User: A lone tryptophan sits at the end of a helix in my target site, on the protein "Transcriptional regulatory protein, C terminal" from Eubacteriales.

Target: MNPIINRKQDILYKDLAVDLTAHRVSRAGHELLLTPREFALLAVLVTHCDTALSRSQLLEAAWGYAFIGESRTVDVHINRLRRKLGLQNDIQTVYKVGYRLNSAN

Starting nanobody: QVQLVETGGGLVQPGGSLRLSCAASGFIVGLYWMGWARQVPGKGLEWVSRINIAGDTLYQDSVKGRFTISRDNAKSTVYLQMNSLKPEDTAVYYCAKAGDFGSFAGALWGQGTQVTVSS

Predicted complex (target, then binder):
């Protein structure tokens, strides 16, 4: 099931509230600290649940034309998201493709 | 329905300032690359500035230090603050919304707003 967008542009994914207006994420009212890049990556994943996104797609969406670096930067940030948000079982590595955030429930 | 409406253009003297607004509806502004492009008389369309989901900004070299792109997600609005305007900045300015993954191929464009810099 896709995340629900409400009037405050929040997306609810399991017990996470992703505030698209403030670019913040919280759990049970407590903010989980993300860098702007980490939030951008989360926003792309949560708005494309159940879709395997390639490293190139993620790099272009969250880093784009300002990026000067290797695609391994995506892997580093995915691992950070998994740890910071407790999404180790939700952000799936899709072999030879990229990453997918599996829909909740 | 997705819409972009630009306002804030006008006639201004060299050295002056204008602030363009792009009111967006039908989508979440903070989820997409957004940008400003301009159509200079006698030339093709050229990029002026873009802003990504993370807030990174890109500028054409000729406007760096003078123009600032920003957005207000709560108001669904993207801005272009234009300072130290020059006659060569005279153009129709268009707001643009990228498609998925930052691609401007098939971008949605507004109707444009005229900026004229003349003494």

How do the two meet?

Reply: All structures and outcomes here are model predictions, so experiments might show different effects on binding. Numbering runs sequentially along each chain, without an antibody scheme. The binder's Asn52 hydrogen-bonds to the backbone of that tryptophan, Trp63, while its Asp56 forms a salt bridge with target Arg37. Each round ranks a variant against the parent sequence, the best design so far.

User: What comes of threonine in place of Ile28 in CDR1, with serine in place of Asn52 and threonine in place of Asp56 in CDR2?

Reply: The variant is a poorer predicted binder. In the parent, Ile28 rests against target Gln9 and Leu20. Losing nonpolar surface there and the charge facing Arg37 could both matter, but the variant has no reliable pose to inspect.

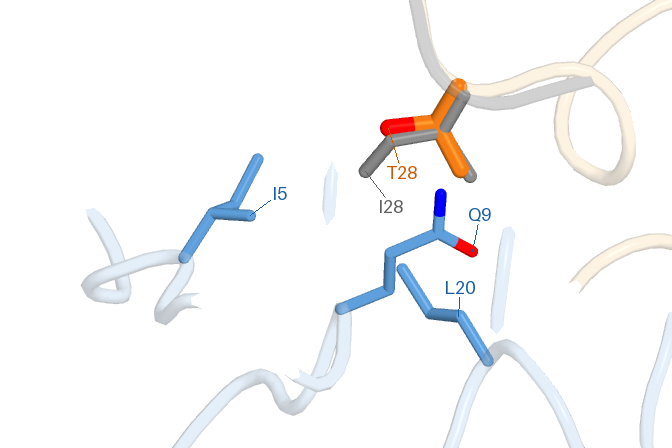
Threonine (orange) in place of Ile28 (gray), overlaid on the parent's pose near target Gln9 and Leu20 (blue). In every panel, a dashed line is a polar contact in that particular model; a bond that most other predictions lack is treated as absent in the text.

User: And threonine in place of both Ile28 and Trp33 in CDR1, with proline in place of Asp100 in CDR3?

Reply: The modelled interface deteriorates. Trp33 in the parent hydrogen-bonds to the backbone of target Glu60 and Ala61 and lies against Gly64 and Tyr65, while Asp100 only grazes His48. The new contacts are uncertain, and no single replacement can be blamed.

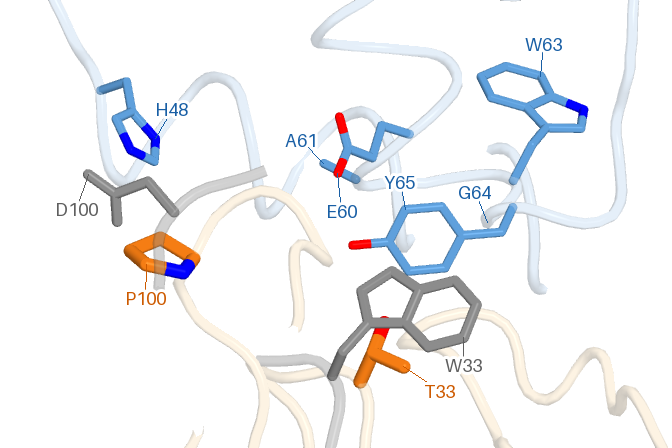
Threonine in place of Trp33 and proline in place of Asp100, with target His48, Glu60 and Tyr65.

User: What about serine in place of Asp100 and isoleucine in place of Phe101, both in CDR3?

Reply: This is a poorer predicted binder. The parent's Phe101 nestles among target Val44, His48, Leu53, Gln57 and Ala61. Branched isoleucine may fill that space less well than a flat ring, although its placement is unresolved.

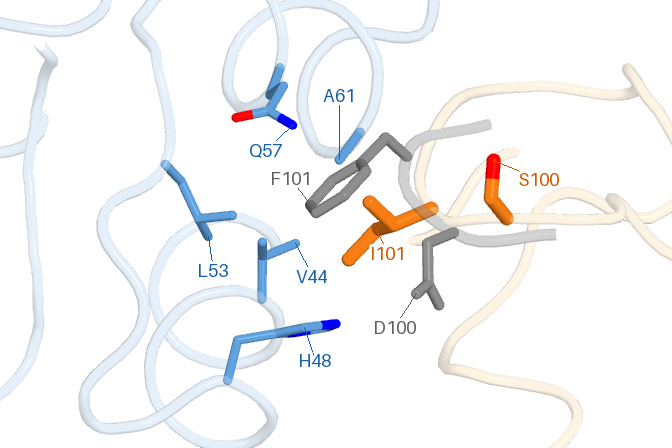
Isoleucine in place of Phe101 and serine in place of Asp100, near target Val44, His48 and Leu53.

User: Suppose we put valine in place of Arg50 in CDR2, glutamine in place of Asp100 and serine in place of Phe101?

Reply: The modelled interface deteriorates, leaving no dependable pose. Arg50 leans on target Tyr65 in the parent. Shortening it while trading the Phe101 ring for a small polar group plausibly removes buried surface.

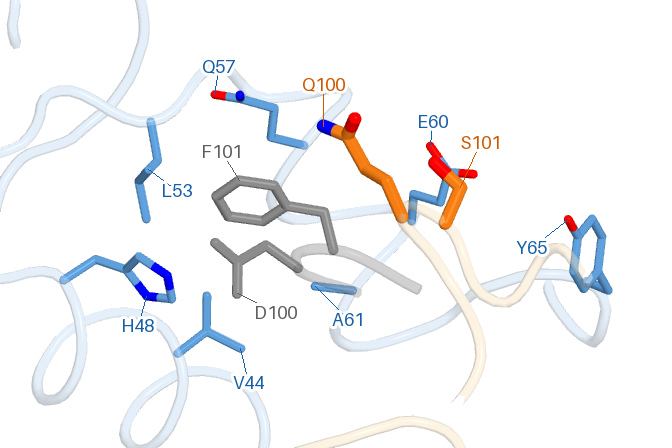
Serine in place of Phe101 and glutamine in place of Asp100, overlaid on the parent's pose near target His48 and Leu53.

User: How about leucine in place of Ala54 in CDR2, with leucine in place of Phe101 and methionine in place of Gly102?

Reply: Together they make a poorer predicted binder. The parent's Ala54 fits against target Pro36 and Arg37, and Gly102 brushes Ala61 and Tyr65. Crowding at these small residues or loss of the ring might be responsible; the pose is too uncertain to tell.

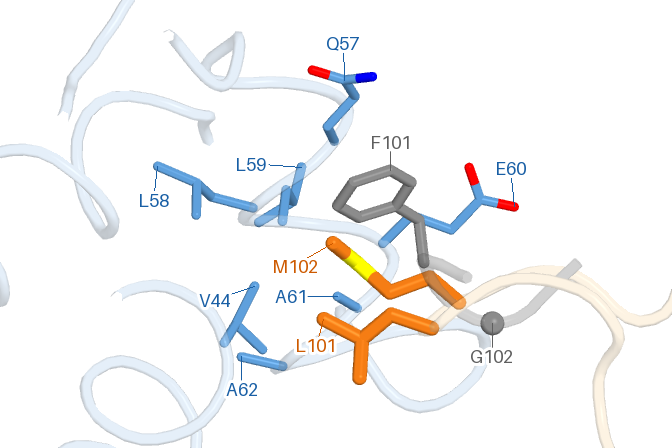
Leucine in place of Phe101 and methionine in place of Gly102, overlaid on the parent's pose near target Val44, Glu60 and Ala61.

User: What follows from alanine in place of Asn52 and asparagine in place of Asp56?

Reply: The modelled interface deteriorates. No trustworthy pose emerges, but alanine's side chain cannot hydrogen-bond to target Trp63, and neutral asparagine cannot keep the salt bridge to Arg37. This round does not separate those effects.

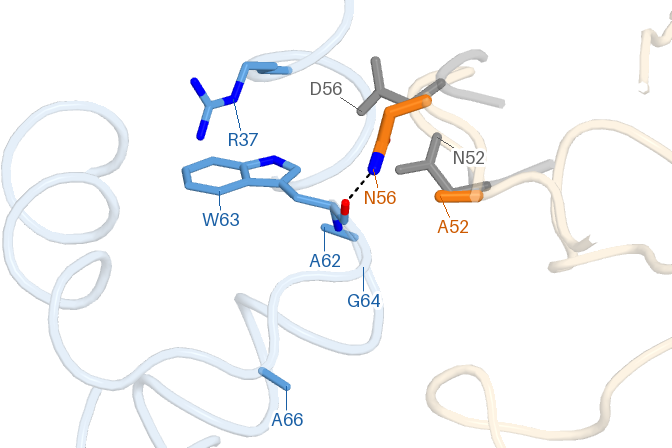
Asparagine in place of Asp56 and alanine in place of Asn52, beside target Arg37 and Trp63.

User: And histidine in place of Leu58 in CDR2, with phenylalanine in place of Asp100?

Reply: That pair gives a poorer predicted binder. The parent's Leu58 touches target Tyr65 and Ala66. Histidine adds polarity there and phenylalanine adds bulk near His48, but without a settled pose the cause stays open.

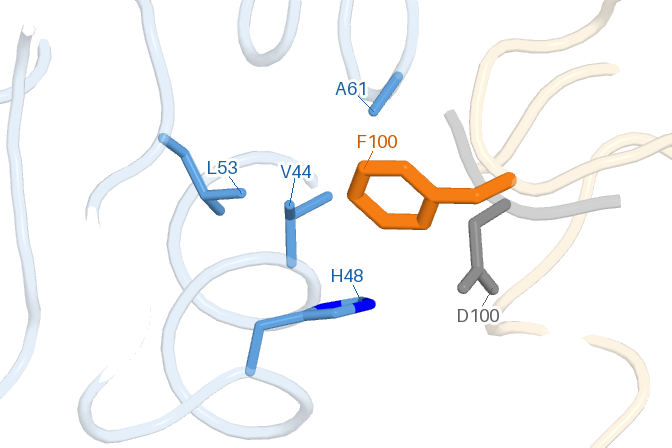
Phenylalanine in place of Asp100, near target Val44, His48 and Leu53.

User: What does proline in place of Gly30 do alone in CDR1?

Reply: The modelled interface deteriorates. Gly30 makes only glancing contact with target His23, and the variant cannot be placed reliably. Proline restricts the backbone and lacks an amide hydrogen, so the problem may be loop geometry.

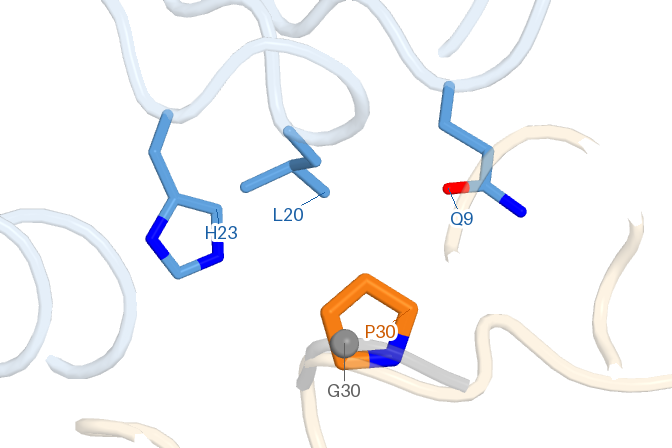
Proline in place of Gly30, with target Gln9, Leu20 and His23.

User: What about threonine in place of Trp33, glutamine in place of Leu58 and, in CDR3, serine in place of Ala105?

Reply: This is a far better predicted binder and becomes the parent sequence. Thr33 gives up tryptophan's hydrogen bonds and just skims target Tyr65. Gln58 keeps contact with Tyr65, and position 105 has no steady partner before or after. The backbone of binder Arg50, Ile51 and Asn52 now hydrogen-bonds to Tyr65. Removing the bulky indole may let that tyrosine approach, but Thr33 also features in the poorer second round, so the credit belongs to the combination.

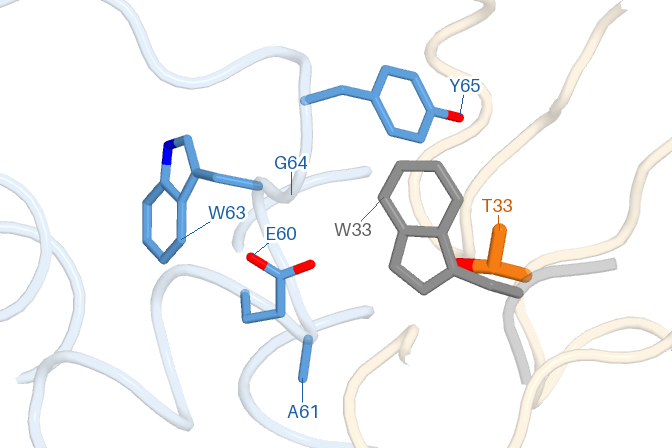
Threonine in place of Trp33, near target Glu60, Ala61 and Tyr65.

User: How does aspartate in place of Gly102 fare?

Reply: The modelled interface deteriorates sharply. Where glycine scarcely reaches target Glu60, aspartate presses against it and hydrogen-bonds to the Tyr65 backbone. Binder Arg50 and Ile51 lose their bonds to Tyr65. Added bulk probably disturbs that arrangement, perhaps aggravated by the neighbouring negative charges.

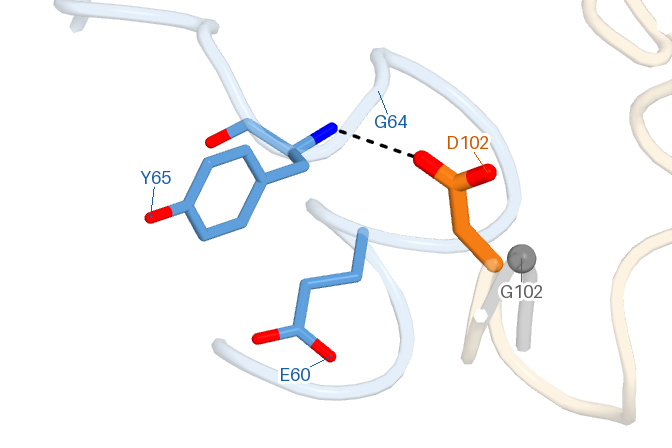
Aspartate in place of Gly102, beside target Glu60, Gly64 and Tyr65.

User: And isoleucine in place of Leu31 in CDR1?

Reply: The modelled interface improves, and Ile31 joins the parent sequence. Its contact shifts from target Thr47 to Leu20. Isoleucine is the same size as leucine but branches closer to the backbone, which apparently directs it toward a more hydrophobic partner.

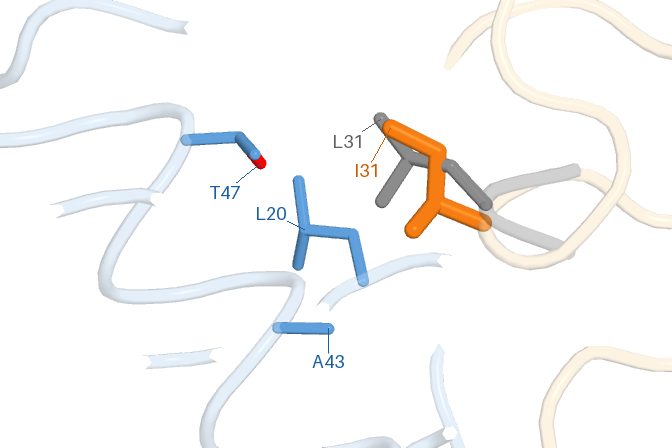
Isoleucine in place of Leu31, with target Leu20, Ala43 and Thr47.

User: What happens with tyrosine in place of Gly102?

Reply: It yields a poorer predicted binder. The ring lies against target Glu60 and Ala61, but binder Arg50, Asn52 and Asp56 lose backbone hydrogen bonds to Tyr65. Since acidic and aromatic side chains both disrupt such bonds, size is the likelier shared problem.

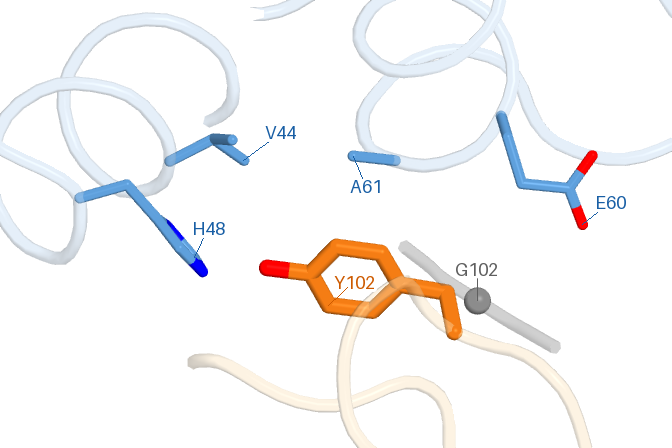
Tyrosine in place of Gly102, near target Glu60 and Ala61.

User: How about alanine in place of Asn52 and leucine in place of Gln58?

Reply: The result is a better predicted binder, and both replacements carry forward. Ala52 sits against target Trp63, giving up asparagine's bonds to Trp63 and Tyr65, while Leu58 loses glutamine's Tyr65 contact. Binder Arg50 and Asp56 also lose their bonds to Tyr65, and Ala54 leaves Pro36. In exchange, Ile53 and Ala54 hydrogen-bond to target Ala62, backbone to backbone. The smaller residue may let CDR2 settle closer, though this round does not isolate it.

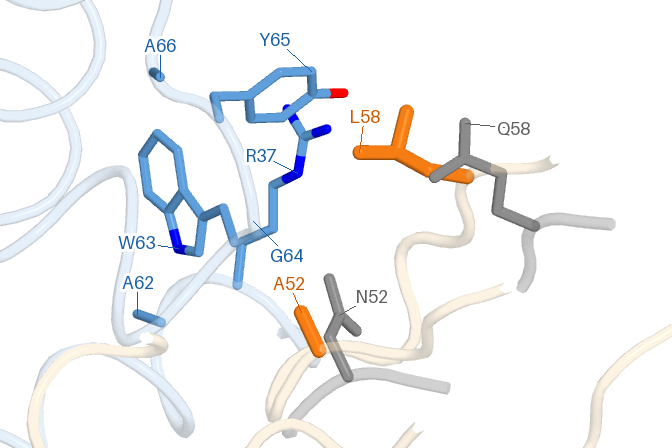
Alanine in place of Asn52 and leucine in place of Gln58, with target Ala62, Trp63 and Tyr65.

User: What of phenylalanine in place of Ile53 in CDR2, tyrosine in place of Leu58 and methionine in place of Asp100?

Reply: They make a far poorer predicted binder. Phe53 reaches beyond target Ala40 and Ala62 to His23, Phe39, Ala43 and Val44, Tyr58 bonds to the Trp63 backbone, and Met100 meets His48. However, position 53 loses its backbone bond to Ala62, and binder Ala54 and Asp56 come off Trp63. The larger residues may prop CDR2 out of position, so extra contacts need not mean a better fit.

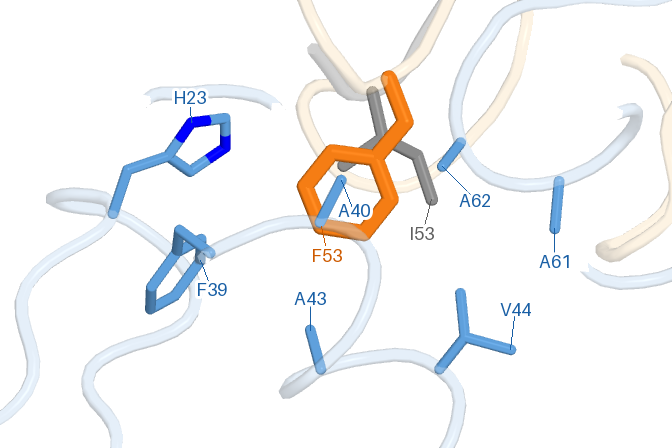
Phenylalanine in place of Ile53, among target His23, Phe39, Ala40 and Ala62.

User: And asparagine in place of both Ile28 and Ala52, with isoleucine in place of Asp56?

Reply: The modelled interface deteriorates greatly, and the pose changes. Asn28 loses hold of target Gln9 and Leu20, Asn52 moves from Trp63 to Glu60 and Tyr65, and Ile56 exchanges the Arg37 salt bridge and Trp63 contact for a backbone bond to Tyr65. These new contacts seemingly cannot compensate for the lost hydrophobic and charged ones.

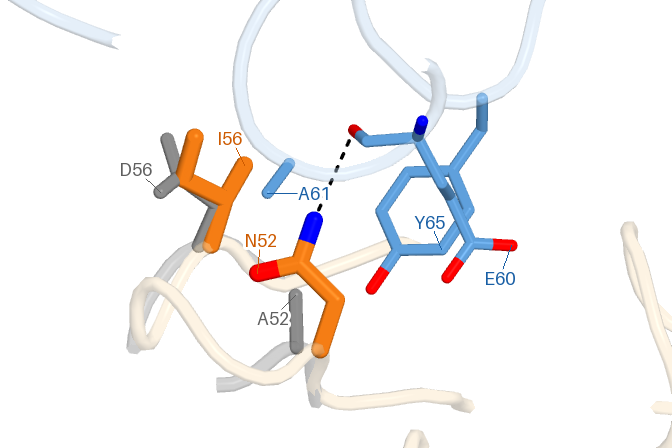
Asparagine in place of Ala52 and isoleucine in place of Asp56, with the parent overlaid on the new pose near target Glu60 and Tyr65.

User: What does aspartate in place of Leu58 do?

Reply: Predicted binding is essentially unchanged, and the parent sequence stays. Leucine has no steady target contact and aspartate only brushes Tyr65, suggesting that this position is now peripheral enough to tolerate a charge.

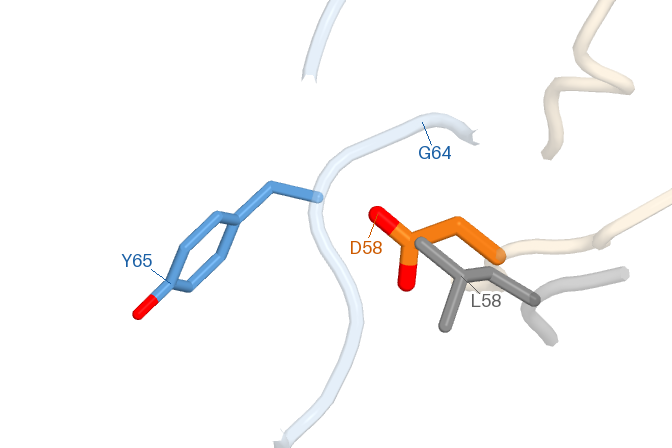
Aspartate in place of Leu58, near target Gly64 and Tyr65.

User: And methionine in place of Ile31 with threonine in place of Ile53?

Reply: That variant is a much poorer predicted binder, with no credible pose. In the parent, Ile31 meets target Leu20, and Ile53 fits against Ala40 and Ala62. Flexible methionine and polar threonine may suit these nonpolar surfaces less well, but their separate effects are unknown.

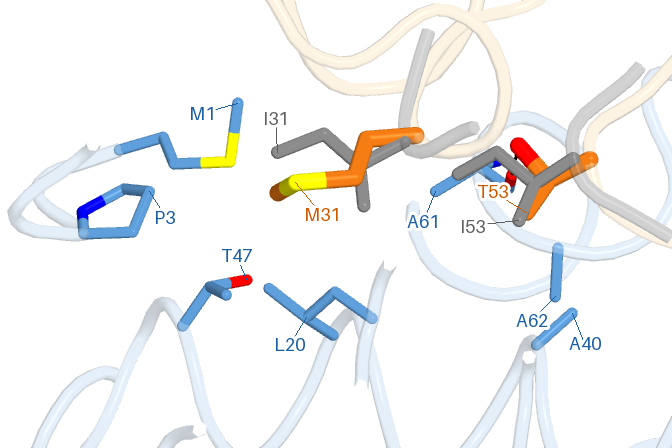
Threonine in place of Ile53 and methionine in place of Ile31, with target Leu20, Ala40 and Ala62.

User: Which variant ranks highest, and what does this target want?

Reply: The design from round thirteen leads and is a far better predicted binder than the start, with a confidently modelled interface. It differs by carrying Ile31, Thr33, Ala52 and Ser105.

Its sequence: QVQLVETGGGLVQPGGSLRLSCAASGFIVGIYTMGWARQVPGKGLEWVSRIAIAGDTLYQDSVKGRFTISRDNAKSTVYLQMNSLKPEDTAVYYCAKAGDFGSFSGALWGQGTQVTVSS

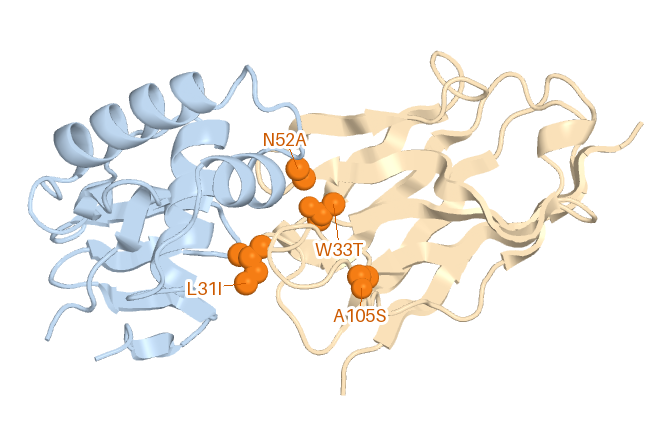
The whole final complex, with the target pale blue, the binder pale orange and side chains that differ from the start as orange spheres.

The predictions favor a compact CDR2: alanines at 52 and 54 against target Trp63, isoleucine at 53 against Ala40, backbone pairing with Ala62, and aspartate at 56 opposite Arg37. In CDR1 they favor branched hydrophobic residues at 28 and 31 around target Leu20, with Gly30 bonding through its backbone to His23. Framework Asn73 hydrogen-bonds to the backbone of target Thr21. Aromatic Phe101 covers target His48, Leu53 and Ala61, though it is never replaced alone.

Binder position 58 appears tolerant in this pose. The predictions argue against proline at 30 and added bulk at 102 and, less directly, against losing the charge at 56 or putting a larger or polar residue at 53.